Editing an antibody Fv against DNA primase

The target was DNA primase from Alphaproteobacteria, possibly a single domain of it: MTQSCASTLTRSLLGPDIFGAVNAAALPRLETLCRTWAPGGVTRGAEYLALNPTRNDRSIGSFCVNLRTGRWADFATGDAGGDPIALYAYLHGLKQIDAARRLALELGVAT

The starting Fv, numbered sequentially along its heavy (H:) and light (L:) chains, was: VH: QVQLVQSGAEVKKPGSSVKVSCKASGGTFRYYKISWVRQAPGQGLEYLGWIFNLDDLTKYNEKFKGRVTITADKSTSTAYMELSSLRSEDTAVYYCARLEYDFDDLDWRNGYWGQGTMVTVSS VL: DVVMTQSPLSLPVTLGQPASISCRSSQSLVNFNGINYLYWFQQRPGQSPRRLIYKASDRDSGVPDRFSGSGSGTDFTLKISRVEAEDVGVYYCMQNRRNPYTFGQGTKLEIK

This is the structural model for those sequences.
């Protein structure tokens, strides 16, 4: 049985599910993350309401993140997502795998 | 369960305005919008616009630019649609509809509709 | 504006037979998460419209399972597996992806 550096690296790169790990790490910090990504919002109960930085949004009320579940929506545009990785991807114009990797680095999640 | 009751039928002259009310009873959802749709006799449905409950954000069909105003009074649970500079082609049944957002579905649920308000524009 | 085109505009159907209504949009209705912003409405004679289907394929509460929606992107279909007398009316597709929201022309379903 022969193994090469490329074969070993390929197995490393196919490690555990990054999406689950990153979303789990993001949830307890989600309010702090949202205040960095979409500053100037207000928290009402479990929800963070803010201006949507992806558009010329001038009123707080339509862009909403549930801080307990990571589900989010923009009621004005219909954009929505089910987790913090989707939110990060949306706010930064990234594919979800790239968002997961960048958010993993920010949160200190092993990939 | 939500029930929407609209104001009664109106007969208007060209050039005047009409204001249709839509009063909601029930409903506990935190996030909802009130949409306005019309239907000319024998014709299809046409979207006028909507108002979102939390920030009163409105979106209008630009076909009606400047003629449609949608407002809400939260103290009375009533939304209003005002159409100005009326023309004979504005003769239609006007409907309000309430949609409530469901984060589990990531979409608007419950399409509760008012009974419709006939507005007739004739000289 | 997004143009919604329905076919056919008139649909005579024999009781108990299937019916199928097509809806095509001039722009894609799917978002980056795969959600299709397409509704189907039924309007019975003399009544307010009633939503049957949301997100292209999900039935609203109380809608019989003989109604089904399918499709993605620009091409969508409403099917009725066995038409009943109470299904007489006009059916509309509507997109809610782009403002202003727009309806198809309507399909009048009649029992022949």
């Amino acid at each position: 049985m022969t193994q090469s550096c490329a074969s070993t690296l390929t197995r490393s790169l196919l490690g555990p599910d990054i999406f689950g790990a990153v979303n789990a790490a993001a949830l307890p910090r989600l309010e702090t993350l949202c205040r960095t990504w979409a500053p100037g919002g207000v928290t009402r109960g479990a929800e963070y309401l803010a201006l949507n930085p992806t558009r010329n949004d001038r009123s707080i009320g339509s862009f909403c993140v549930n801080l307990r579940t990571g589900r989010w929506a923009d009621f004005a545009t219909g954009d929505a997502g089910g987790d913090p990785i989707a939110l990060y991807a949306y706010l930064h114009g990234l594919k979800q795998i790239d968002a997961a990797r960048r958010l993993a680095l920010e949160l200190g999640v092993a990939t | 369960q939500v029930q929407l009751v609209q104001s009664g039928a109106e007969v208007k002259k060209p050039g005047s305005s009409v204001k249709v009310s839509c009063k909601a009873s029930g409903g506990t959802f935190r996030y909802y919008k009130i949409s306005w749709v019309r239907q000319a006799p024998g014709q299809g449905l046409e979207y006028l616009g909507w108002i979102f409950n939390l920030d009163d954000l409105t979106k209008y069909n630009e076909k009606f630019k400047g003629r449609v105003t949608i407002t809400a009074d939260k103290s009375t649970s009533t939304a209003y649609m005002e159409l100005s500079s009326l023309r004979s082609e504005d003769t239609a049944v006007y409907y309000c509809a309430r949609l409530e957002y469901d984060f589990d579905d990531l979409d608007w649920r419950n399409g509760y509709w008012g009974q419709g308000t006939m507005v007739t524009v004739s000289s | 504006d997004v143009v919604m085109t329905q076919s056919p505009l008139s649909l005579p159907v024999t009781l108990g037979q299937p019916a199928s209504i097509s809806c095509r949009s001039s722009q894609s209705l799917v978002n980056f998460n795969g959600i299709n912003y397409l509704y189907w409405f039924q309007q019975r004679p003399g009544q307010s419209p009633r939503r049957l289907i949301y997100k292209a394929s999900d039935r609203d509460s109380g809608v019989p399972d003989r109604f089904s929606g399918s499709g993605s992107g620009t091409d969508f279909t409403l099917k009725i597996s066995r038409v009943e007398a109470e299904d007489v009316g006009v059916y509309y597709c509507m997109q809610n992806r782009r403002n202003p929201y727009t309806f198809g022309q309507g399909t009048k379903l009649e029992i022949k």

All structures and effects on binding described here were computed, and none was tested by experiment.

The first mutant combined H:D55N, H:F103M and L:Y37G. On the target, H:Asp55 had contacted Ser59 and Gly61, H:Phe103 had covered Cys64, Arg71, Trp72, Ala73 and Phe75, and L:Tyr37 had hydrogen-bonded to Gly78. It ranked better and became the parent for further edits. The pose shifted: H:Asn55 met target Leu49, H:Met103 kept Arg71, Trp72 and Ala73, and L:Gly37 had no lasting partner. Removing two rigid rings may have let the loops settle differently.

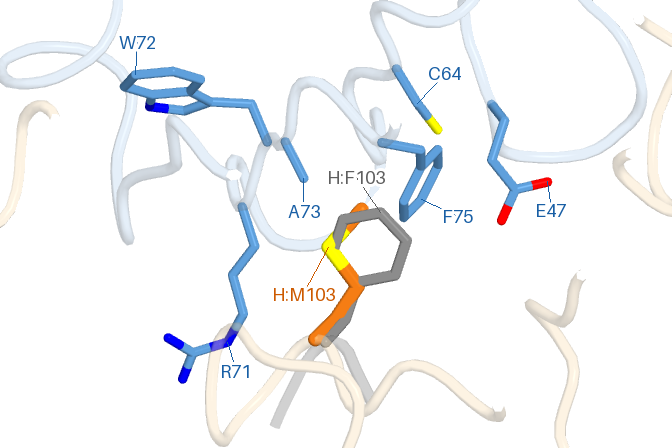
H:F103M is shown near target Cys64, Arg71, Trp72 and Phe75, with the old side chain gray, the new one orange and target residues blue. The close-ups each come from a single predicted structure, whose polar contacts are dashed; the text counts only contacts that most of the models share.

Next came H:N55W, H:M103W and H:W108N, at positions that touched target Leu49, the Arg71 to Ala73 strand and Phe75, respectively. This mutant ranked far worse. It could not be placed reliably, so its contacts were unknown. Two new indoles may have crowded the interface while target Phe75 lost an aromatic partner.

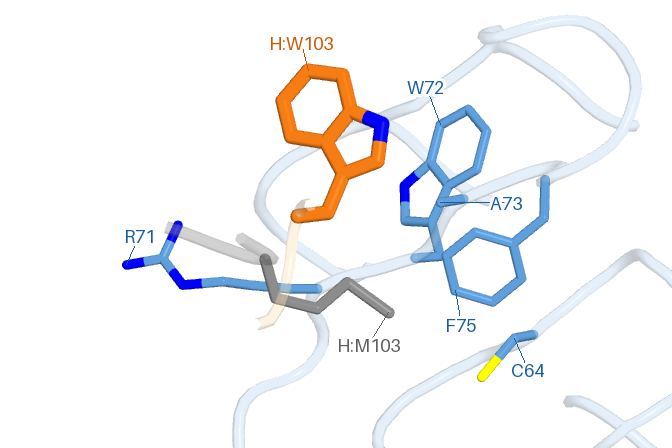
H:M103W is laid onto the parent's pose beside target Arg71, Trp72 and Phe75.

H:W50T and H:K59L replaced a tryptophan resting on target Ala76 and a lysine near the like-charged target Arg55. The pair ranked far worse. H:Leu59 reached Ala76, but H:Thr50 made no stable contact. Any relief of charge repulsion was probably outweighed by losing the broad ring.

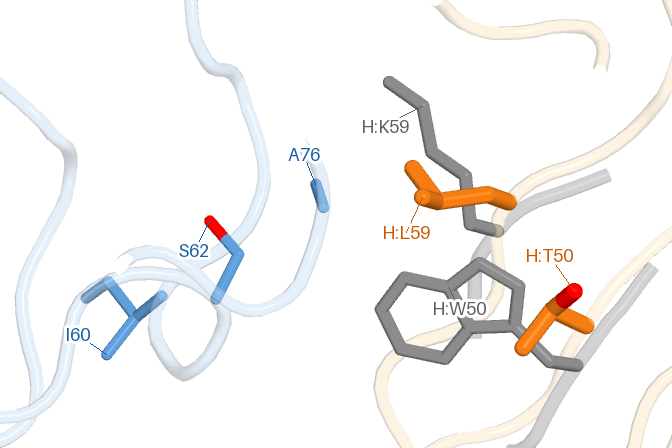
H:K59L and H:W50T appear with target Ile60, Ser62 and Ala76.

The light chain then received L:N31R, L:N33D and L:N36S. L:Asn31 and L:Asn33 had hydrogen-bonded to the target backbone at Gly78 and Ala80, whereas L:Asn36 had no regular partner. The mutant ranked better and became the parent. In a shifted pose, L:Arg31 grazed target Gly78 and Ala80, L:Asp33 lay against Ala80 and Gly81, and L:Ser36 stayed free. H:Asn55 gained a hydrogen bond to target Ser62. Neither new charge formed a salt bridge with the target, so the benefit may have come from reseating the Fv.

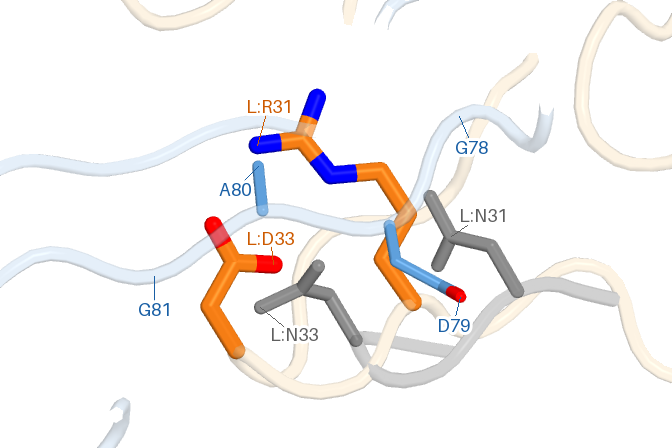
L:N33D and L:N31R are shown along target Gly78 to Gly81.

Three reversions followed: H:N55D, L:R31N and L:D33N, affecting the bond to target Ser62 and the contacts around target Ala80. Together they ranked far worse. H:Asp55 bonded to target Ser59 again, but neither light-chain asparagine recovered its backbone hydrogen bond, and H:Leu106 left target Arg71. Restoring old residues had not restored all their interactions, which may explain the drop.

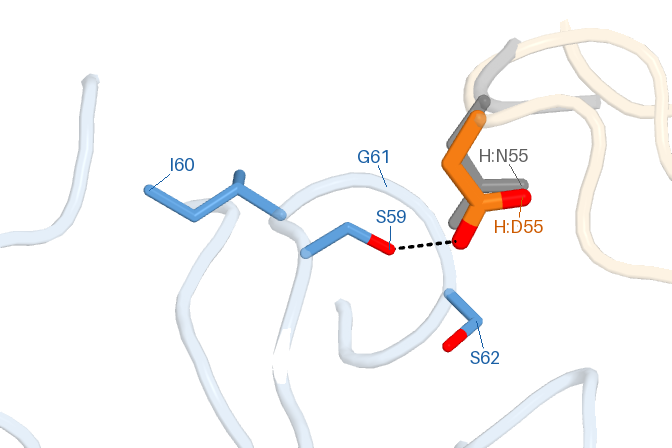
H:N55D is shown beside target Ser59 to Ser62.

H:F52R and H:L57D put charges where hydrophobic side chains had met target Phe75 and Ala76. The result ranked far worse, and no dependable pose emerged. Burying a charge means stripping away its water, a cost this nonpolar patch probably could not repay.

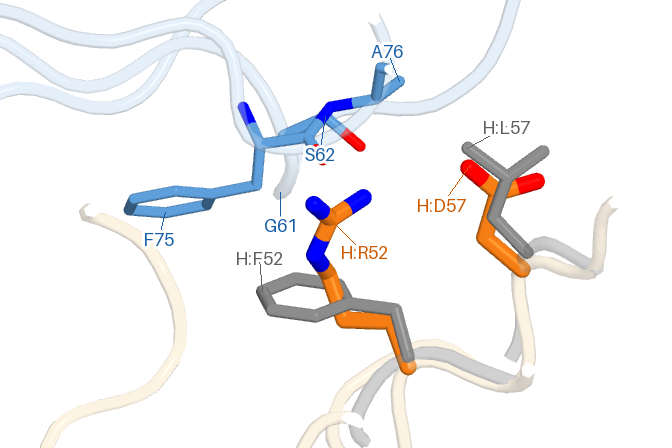
H:F52R and H:L57D are laid onto the parent's pose near target Phe75 and Ala76.

Another mutant carried H:R30P, H:Y31N and H:F52V. H:Arg30 had formed a salt bridge with target Glu47, H:Tyr31 had hydrogen-bonded to Glu47 while touching Cys64 and Phe75, and H:Phe52 had leaned on Phe75. It ranked far worse than the parent. H:Pro30 had no stable partner, H:Asn31 kept only target Phe75, and H:Val52 scarcely reached it. The shorter side chains likely left this surface poorly covered.

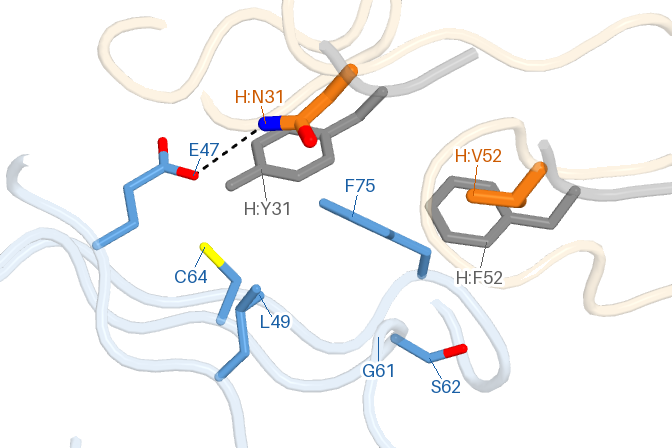
H:Y31N and H:F52V appear with target Glu47, Cys64 and Phe75.

H:N55D and L:R31N were then tried with L:Asp33 retained, replacing the partner of target Ser62 and the arginine that grazed target Gly78 and Ala80. This pair ranked worse. H:Asp55 only skimmed the target's Ser59 to Ser62 loop. L:Asn31 bonded to the target backbone, but L:Phe32 lost target Ala86 and Ala89, perhaps a poor trade. The triple reversion differed only by L:D33N and fell further, suggesting that L:Asp33 helped in this setting.

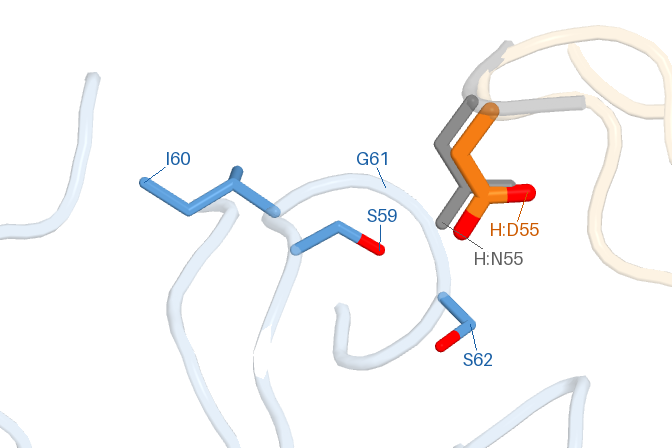
H:N55D is drawn with target Ser59, Ile60, Gly61 and Ser62.

H:R30N, H:F52D and L:F32I altered the salt bridge to target Glu47, the ring on target Phe75, and a ring lying against target Trp72, Ala86, Ala89 and Tyr90. The combination ranked far worse. Its pose was too uncertain to interpret, though a carboxylate beside Phe75 and the loss of two rings were plausible causes.

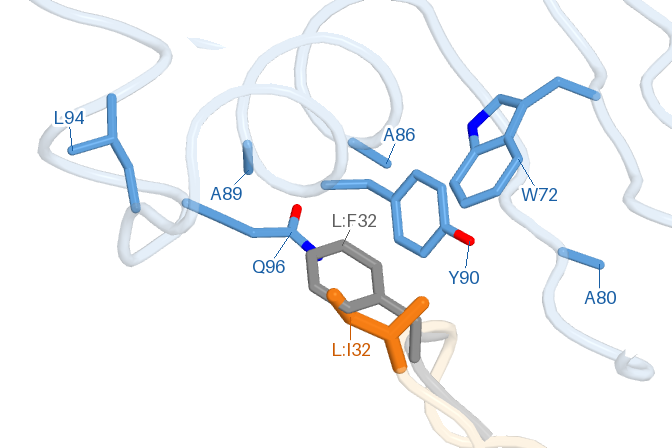
L:F32I is laid onto the parent's pose among target Trp72, Ala86, Ala89 and Tyr90.

H:N55T and H:L106N changed the partner of target Ser62 and a leucine spanning target Arg71, Ala80 and Gly81. The mutant ranked worse. As the pose moved, H:Thr55 touched target Leu49 and bonded to the Gly61 backbone, while H:Asn106 kept only Ala80. New hydrogen bonds apparently did not make up for the lost contacts.

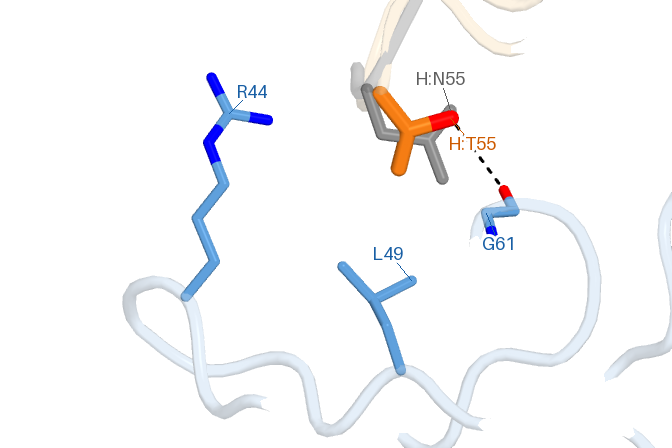
H:N55T is shown near target Arg44, Leu49 and Gly61, with the parent laid onto the new pose.

H:F52W enlarged the ring on target Phe75, and H:L106I moved the branch point of the side chain on target Arg71, Ala80 and Gly81. Although both edits preserved hydrophobic character, the mutant ranked far worse and gave no trustworthy pose. Shape probably mattered at one or both sites.

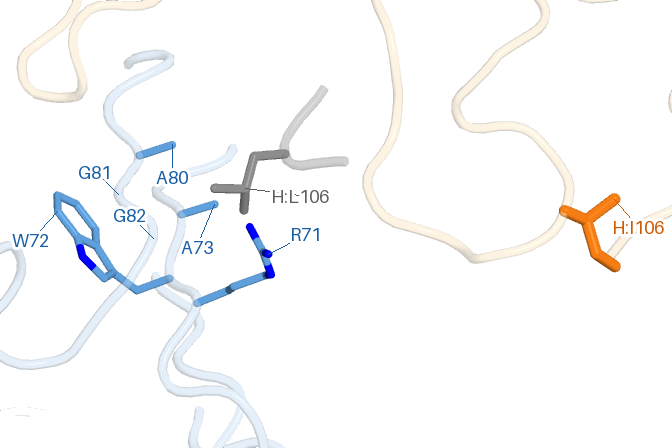
H:L106I is laid onto the parent's pose near target Arg71, Ala80 and Gly81.

H:R30Y and H:G111A replaced the arginine paired with target Glu47 and a glycine with no consistent target contact. This mutant ranked better and took over as parent. H:Tyr30 lay against target Arg44, H:Asp104 gained a salt bridge to target Arg71, and H:Met103 added target Ala73. Tyrosine may have suited the positive Arg44 better than arginine did, while H:Ala111, still without a partner, may have stiffened its loop. Neither edit was tested alone.

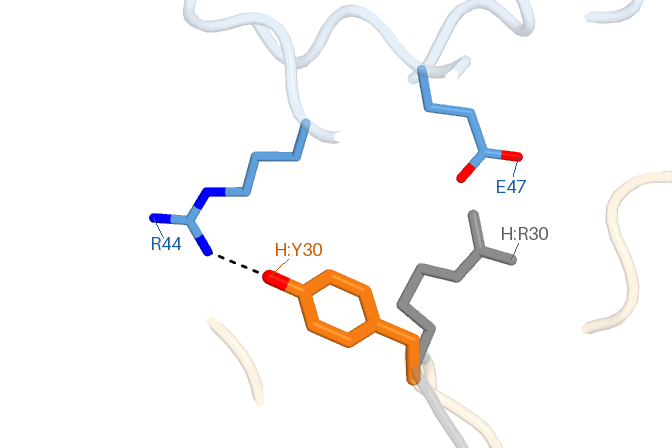
H:R30Y is shown with target Arg44 and Glu47.

H:Y31F, H:M103F and L:R31L came next. On the target, H:Tyr31 had hydrogen-bonded to Glu47, H:Met103 had covered Cys64, Trp72, Ala73 and Phe75, and L:Arg31 had brushed Gly78 and Ala80. The set ranked worse. H:Phe31 kept the tyrosine's packing without its hydrogen bond, H:Phe103 added target Arg71, and L:Leu31 rested on target Gly78. L:Asp33 and L:Arg97 lost bonds to the target backbone. These polar losses may have outweighed the backbone bonds gained by H:Lys33 and H:Asn55.

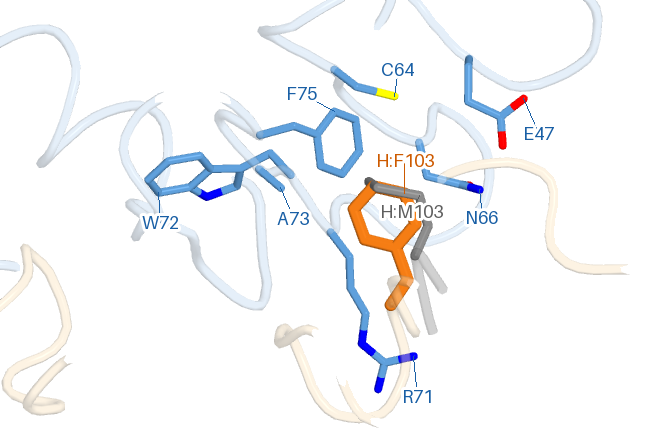
H:M103F appears among target Cys64, Arg71, Trp72 and Phe75.

H:M103F was also combined with L:F32V and L:D33E. Besides the methionine over target Cys64 and its neighbors, this replaced the ring against target Trp72, Ala86, Ala89 and Tyr90 and the aspartate whose backbone bonded to target Ala80. It ranked worse. H:Phe103 made broader contacts, but L:Val32 touched only target Gly81, L:Glu33 had no stable partner, and H:Leu106 lost target Ala80 and Gly81. Gains at one site seemingly could not offset the losses nearby.

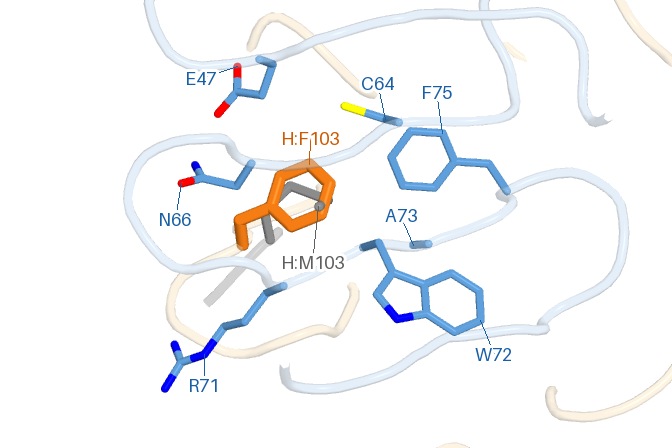
H:M103F is drawn with target Glu47, Cys64, Asn66, Arg71 and Phe75.

The best design carried H:R30Y, H:D55N, H:F103M, H:G111A, L:N31R, L:N33D, L:N36S and L:Y37G, and ranked far better than the start. Its sequence was: VH: QVQLVQSGAEVKKPGSSVKVSCKASGGTFYYYKISWVRQAPGQGLEYLGWIFNLNDLTKYNEKFKGRVTITADKSTSTAYMELSSLRSEDTAVYYCARLEYDMDDLDWRNAYWGQGTMVTVSS VL: DVVMTQSPLSLPVTLGQPASISCRSSQSLVRFDGISGLYWFQQRPGQSPRRLIYKASDRDSGVPDRFSGSGSGTDFTLKISRVEAEDVGVYYCMQNRRNPYTFGQGTKLEIK

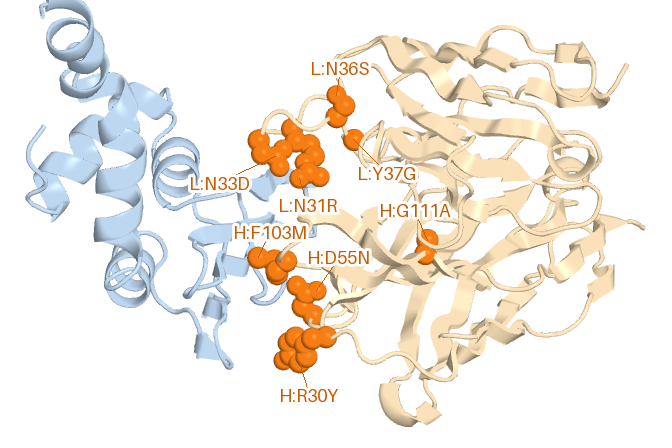
The final complex is shown with the target pale blue, the binder pale orange and side chains that differ from the start as orange spheres.

Because edits always came in groups, preferences at single positions remained inferences. The predictions favored aromatic cover for target Phe75 and Ala76, supplied by H:Tyr31, H:Trp50, H:Phe52, H:Tyr101 and H:Trp108. They also favored flexible H:Met103 over target Cys64 and Trp72, nonpolar H:Leu106 on target Ala80 and Gly81, and the L:Phe32 ring against the target helix bearing Tyr90.

Around this core, the preferred design used polar groups: H:Tyr31 for target Glu47, neutral H:Asn55 for target Ser62, L:Asp33 at target Ala80, and salt bridges from H:Asp104 to target Arg71 and from L:Arg97 to target Asp79. The salt bridge to target Glu47 was dispensable in the design where H:Tyr30 met Arg44. The predictions disfavored mutants that put charges on the nonpolar patch, shrank the core rings, or replaced H:Met103 or H:Leu106, and every mutant lacking H:Phe52 ranked far worse.